# Mutating a minibinder against a Bacteroidota DUF922 domain-containing protein

Target sequence: MKSSKILIQFFTLLISLNLFSQKIIVNGQESNGKLTWDDFTGKADKSTPFKAFTSFRYKTKIEGISFVGDTAIINGYEVILELDPKKSWAIKDEVSDELLVHEQGHFNIGILCIREIMEKFKQTKFTKSNFSQLLSNLFKSTTNKYSELTLNYDKETDHSKNKVQQAKWNKFFTEELKGTN

Starting minibinder, 74 residues: EDDDDFDEAMERALRRALSLLDDDESARLRITIELKVKHFGDGVEEEIRMKFQILNPDSPETFFFSMRRRARRR

The two are predicted to dock like this:
Amino acid sequence: MKSSKILIQFFTLLISLNLFSQKIIVNGQESNGKLTWDDFTGKADKSTPFKAFTSFRYKTKIEGISFVGDTAIINGYEVILELDPKKSWAIKDEVSDELLVHEQGHFNIGILCIREIMEKFKQTKFTKSNFSQLLSNLFKSTTNKYSELTLNYDKETDHSKNKVQQAKWNKFFTEELKGTN
Amino acid sequence: EDDDDFDEAMERALRRALSLLDDDESARLRITIELKVKHFGDGVEEEIRMKFQILNPDSPETFFFSMRRRARRR
């Protein structure tokens, strides 16, 4: 009886965790990804010409991996984008609403990246023989794609100074993020 | 290139982790991958940390792998 109740609770928890979980974390809390300058709590690096800096991390957890022959059994995938509070900073009396929109663009690229990672998890049939190669390739190809996107973002916008290009990128983000948190 | 070396190192770490599951039907593996990204004006620095947890009721194990690369985008 007690073991059955524990199994029922465990099974219910597994169902509620779902096979796929995607989250955005800002200031230690789940977020829709919209930033404010209060989220930039790091110490400013005044040795650079920048007035603000956005740093983030991707965290992926793959649960309950085992194999029966070549068949992979995987209990779930979690992908998290987190703004790095110690490495994201702003010189508070020198920043603007327009600069915040630009820094939001960097974080938006991170949101697109975790969305594509999750989409690829959903589409990938892992096996014992392909697991290491496919997982490594999934991360490398996706993170490289979005690293190049962020470099192009800064290059085209001239780090927020090209207003025409910034507006083009803002439209791009609006369209790509439509229908998400 | 640095990207190819990074891929090979990550794949090798994954293969090592999977080898610990061989012939142990009760073991399960949890992989946590954290990628920290710092962008410079002309490049990127990435640090990957991987945590491997062998969830075996009798003998749980945890080990880590980390790698950093620095690339100047051309």

All structures and outcomes here came from a structure prediction model, and real binding may differ.

## The binder's N-terminal loop and helix

The first mutant, D3R, replaced a loop aspartate that only grazed target Asn144. The model expected binding to rise, and D3R became the working design. Arg3 brushed target Lys140 and Asn144, while binder Met10 lost contact with target Phe139. These contacts did not explain the gain.

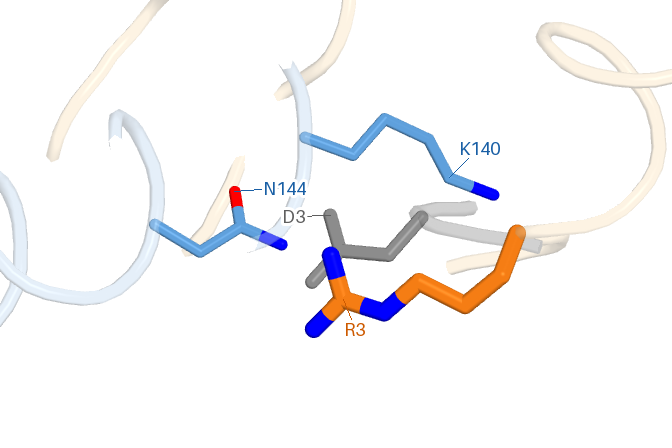
D3R beside target Lys140 and Asn144, with the old side chain gray, the new one orange and target residues blue. Each close-up shows one of several predicted models, with close polar atoms joined by dashes; the text counts only contacts that most of the models share.

L14F changed a helix leucine that rested against target Phe131 and Ser132. Predicted affinity increased, and the working design became D3R/L14F. Phe14 kept those partners and also reached target Phe67, suggesting that the larger ring filled this aromatic patch more completely.

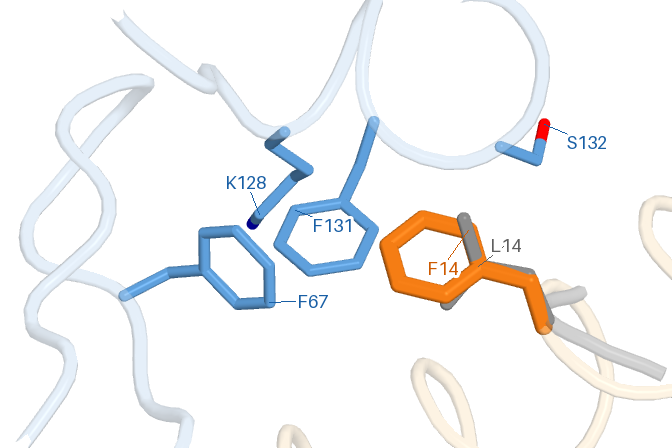
L14F with target Phe67, Lys128, Phe131 and Ser132.

One turn along, L18F replaced a leucine lying against target Phe67 and Lys128. Modelled binding deteriorated sharply, and Leu18 was kept. Phe18 added contact with target Phe131, but binder Asp4 lost its salt bridge to target Lys140, and binder Phe6 and Met10 lost contacts with the target helix. Another ring beside Phe14 may have crowded the patch and shifted the binder helix.

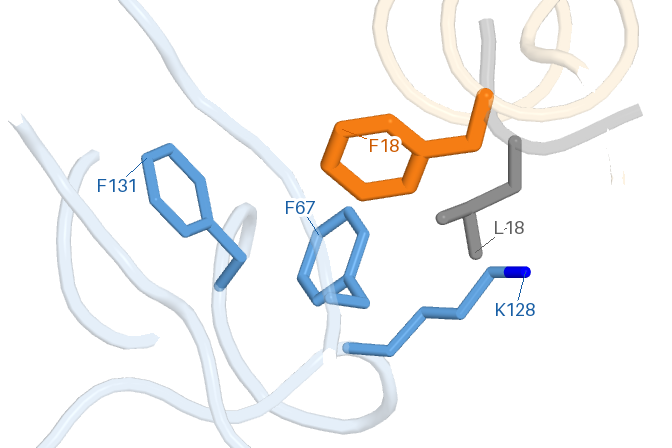
L18F with target Phe67, Lys128 and Phe131.

L21Y altered another leucine touching target Phe67. It was predicted to be strongly unfavorable and was dropped. Tyr21 found no stable partner, binder Asp22 lost its salt bridge to target Lys128, and binder Arg28 left target Gly64 and Ser66. The longer, polar-tipped ring probably did not fit where leucine had.

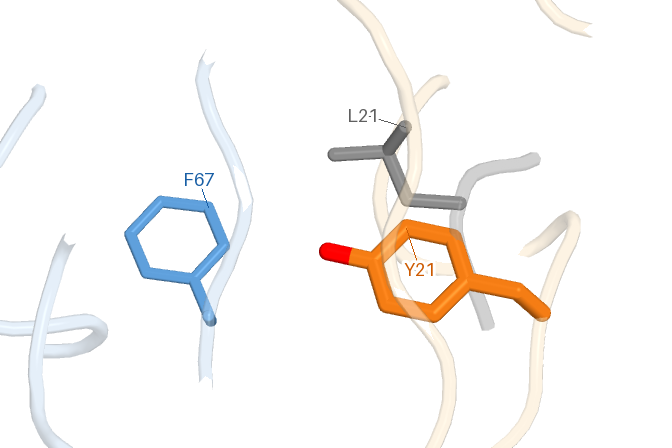
L21Y near target Phe67, with the old binder superposed on the new pose.

## The binder's strands

V44L enlarged a valine in the second strand that contacted target Leu151. The mutant kept its predicted affinity, so Val44 stayed. Leu44 additionally reached target Ser147, but touching this small polar residue apparently added little.

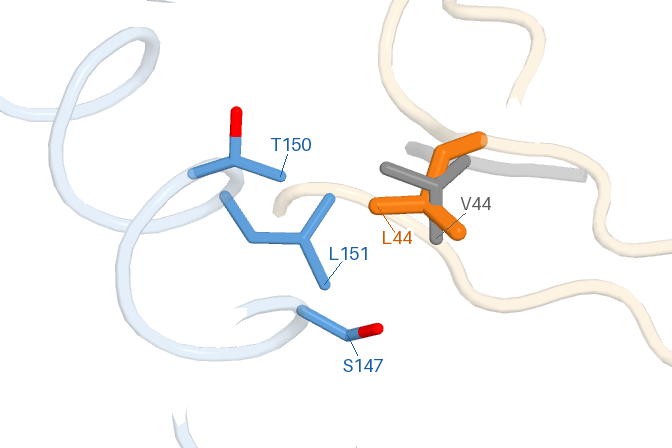
V44L with target Ser147, Thr150 and Leu151.

I31V shortened a first-strand residue that paired its backbone with target Ile62 and nestled against Ile65, Phe131 and Leu135. Incorporating it did not appreciably alter computed affinity, and Ile31 remained. Val31 lost Leu135 but held the rest, so a smaller branched hydrophobic residue seemed sufficient.

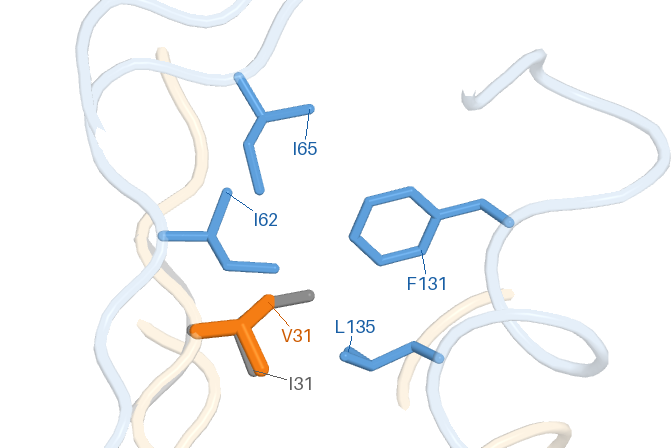
I31V with target Ile62, Ile65, Phe131 and Leu135.

R28Y replaced an arginine lying along target Gly64 and Ser66. The model expected binding to fall, and the mutation was set aside. Tyr28 retained only Gly64, and neighboring binder Leu29 lost its backbone hydrogen bond to that glycine. The rigid ring may have loosened this end of the strand pairing.

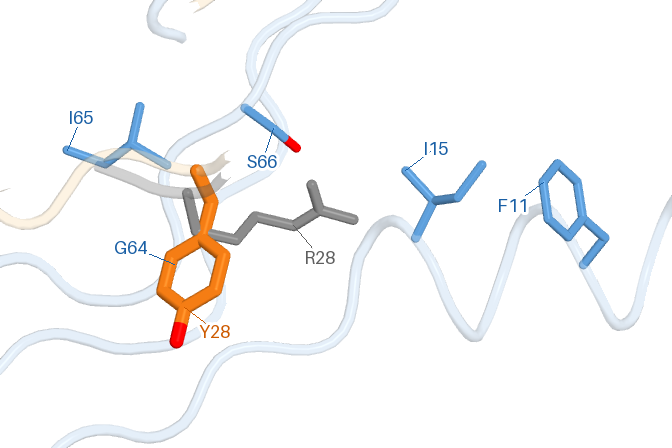
R28Y with target Phe11, Ile15, Gly64, Ile65 and Ser66.

T32I removed the hydroxyl from a position contacting target Lys59. Predicted affinity was neither gained nor lost, and Thr32 was retained. Ile32 touched target Lys59 and Lys61, whose flexible side chains probably offered little hydrophobic burial.

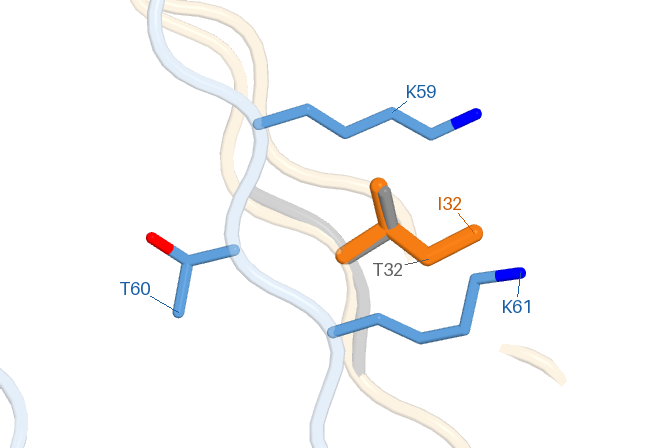
T32I with target Lys59, Thr60 and Lys61.

## Contacts along the target's helix

D22M replaced the binder aspartate that formed a salt bridge with target Lys128. Modelled binding remained comparable, leaving the working design unchanged. Met22 merely skimmed the lysine, implying that this bridge was dispensable by itself.

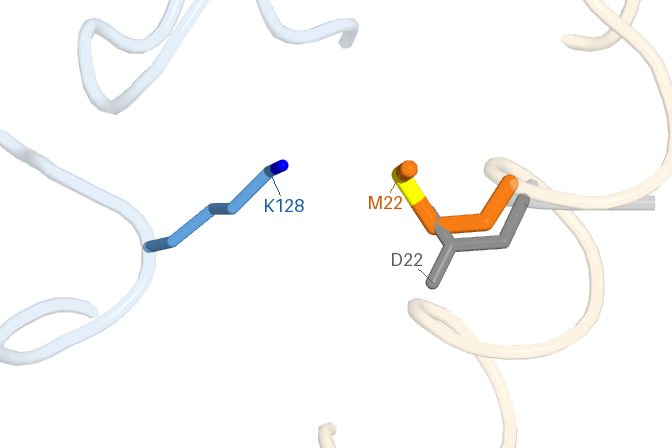
D22M beside target Lys128.

I33A trimmed a strand residue that paired with target Thr60 and leaned on Leu135 and Phe139. The mutation was predicted to be neutral and was not adopted. Ala33 kept Thr60 and Phe139 but lost Leu135, and binder Val37 lost its pairing with target Phe56. Binder Met50 now reached target Phe139, perhaps compensating for the missing bulk.

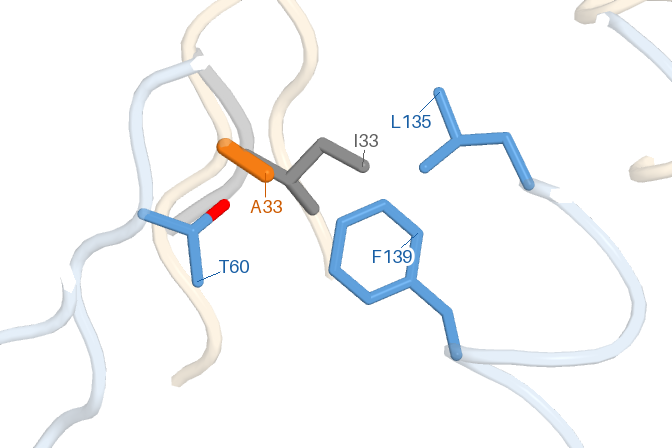
I33A with target Thr60, Leu135 and Phe139.

E11D shortened a helix glutamate that had only marginal contact with target Ser132. The mutant held its computed affinity, and Glu11 stayed. Asp11 formed a hydrogen bond to Ser132, which may have been too exposed to contribute much.

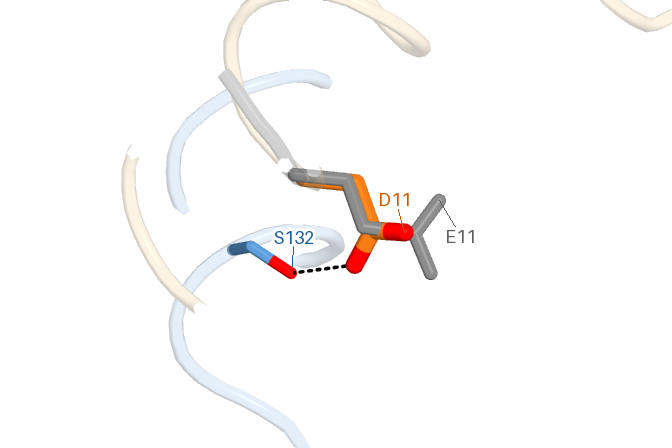
E11D beside target Ser132.

E11S instead removed the charge of that same glutamate near target Ser132. Incorporating it greatly reduced predicted affinity, and it was discarded. Ser11 still grazed Ser132, but binder Ile31 and Ile33 lost target Leu135, and binder Arg28 lost target Ser66. Since aspartate was tolerated, the negative charge may have mattered, although the local contacts did not show why.

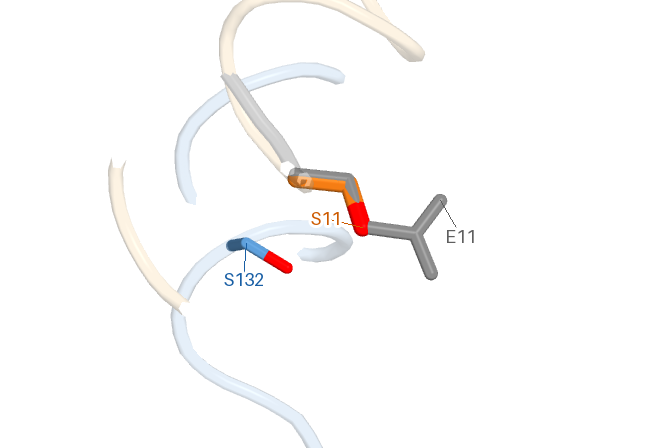
E11S beside target Ser132.

## In and around the shared sheet

E34K reversed the charge of a binder glutamate salt-bridged to target Arg57. The model expected binding to fall steeply, so Glu34 was kept. Lys34 made only faint contact with target Tyr58 and Lys59, and more distant contacts with target Ser66, Lys128 and Leu135 disappeared. A positive charge facing Arg57 and Lys59 probably turned attraction into repulsion.

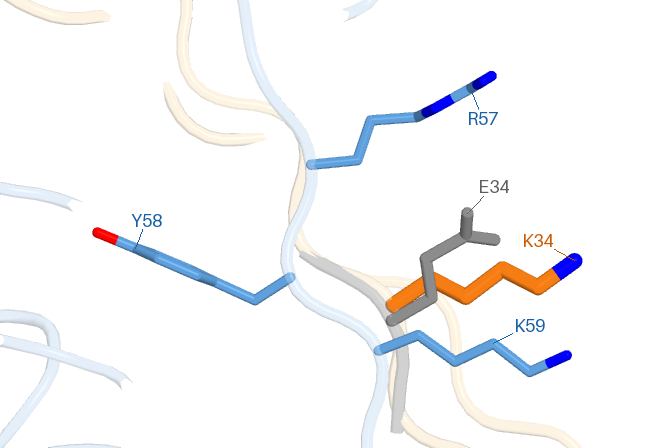
E34K with target Arg57, Tyr58 and Lys59.

A27E changed a loop alanine just before the first strand that lightly touched target Ser66. Predicted affinity was lost, and the mutation was not carried forward. Glu27 made a backbone hydrogen bond with target Ile65, binder Ser26 reached target Ile65 and Phe67, and binder Asp23 replaced Asp22 at target Lys128. However, binder Phe14 and Leu21 both left Phe67. The rearranged loop seemed to trade valuable hydrophobic packing for polar contacts.

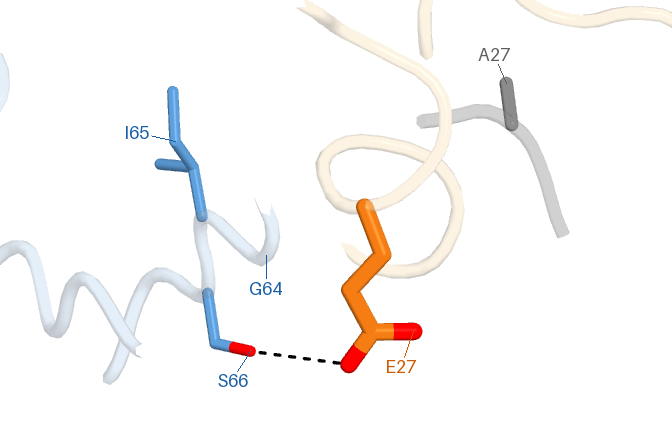
A27E with target Gly64, Ile65 and Ser66, the old binder superposed on the new pose.

A71L enlarged a third-strand alanine at the fringe of target Ser147. Modelled binding stayed comparable, and Ala71 remained. Leu71 only brushed target Ser147 and Leu151, probably too loosely to matter.

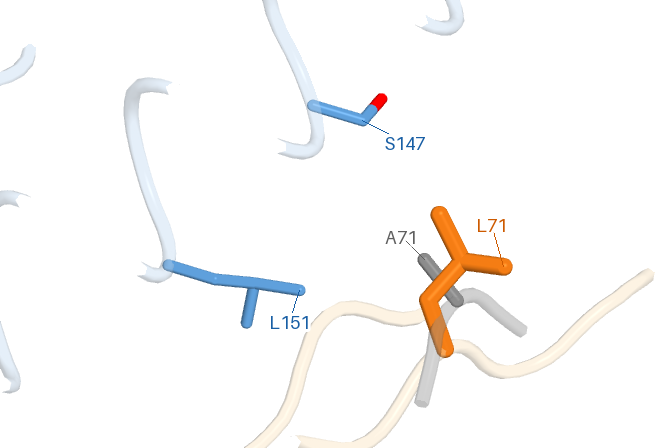
A71L with target Ser147 and Leu151.

T32Q put a longer polar side chain in place of the threonine touching target Lys59. It was predicted to be neutral and was not kept. Gln32 contacted target Lys61 instead, while binder Glu34 picked up Lys59. Together with T32I, this suggested a permissive position.

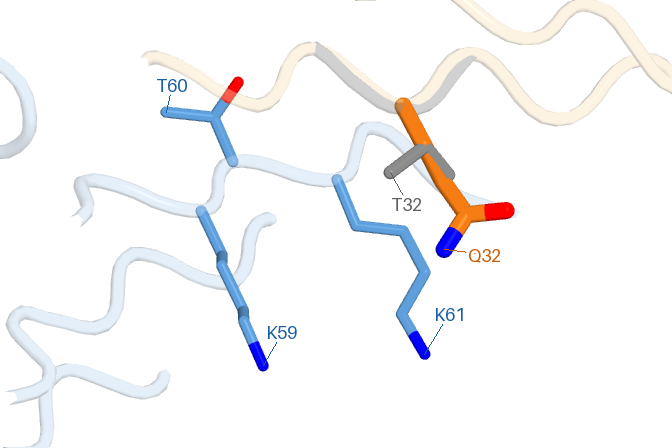
T32Q with target Lys59, Thr60 and Lys61.

## What the predictions favored

The best design was D3R/L14F, which had a confidently modelled interface and was predicted to bind better than the starting design.

Final sequence: EDRDDFDEAMERAFRRALSLLDDDESARLRITIELKVKHFGDGVEEEIRMKFQILNPDSPETFFFSMRRRARRR

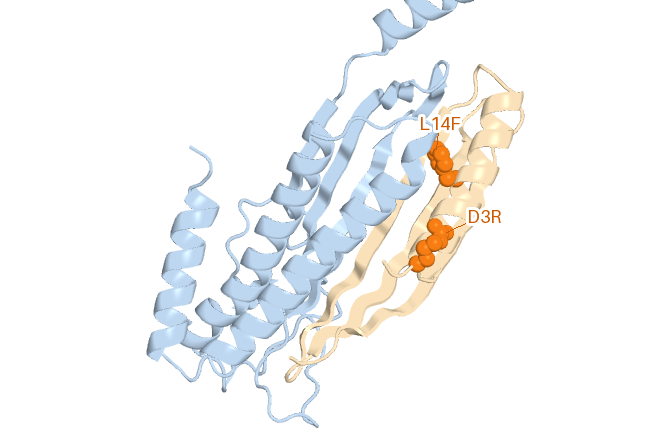
The final complex, with the target pale blue, the binder pale orange and the side chains changed from the start as orange spheres.

In the models, this target accepted a binder strand along the edge of its sheet. Binder Leu29, Ile31, Ile33, Leu35 and Val37 paired their backbones with the target strand between Phe56 and Ile65, and their hydrophobic side chains lay against that strand and the adjacent helix. Valine at 31 or alanine at 33 was tolerated individually, and position 32 accepted polar or hydrophobic residues.

The binder helix covered the patch around target Phe67 and Phe131. There the predictions favored phenylalanine at binder position 14 but leucine at 18 and 21, so aromatic bulk helped only in the right place. They also favored arginine at 3 and 28, an acidic residue at 11, and glutamate at 34 opposite target Arg57. The salt bridge from binder Asp22 was optional, and leucine at 44 or 71 brought no clear benefit.

The predictions argued most strongly against phenylalanine at binder position 18, tyrosine at 21, serine at 11 and lysine at 34. They also disfavored glutamate at 27 and tyrosine at 28, where the binder's loop entered the shared sheet.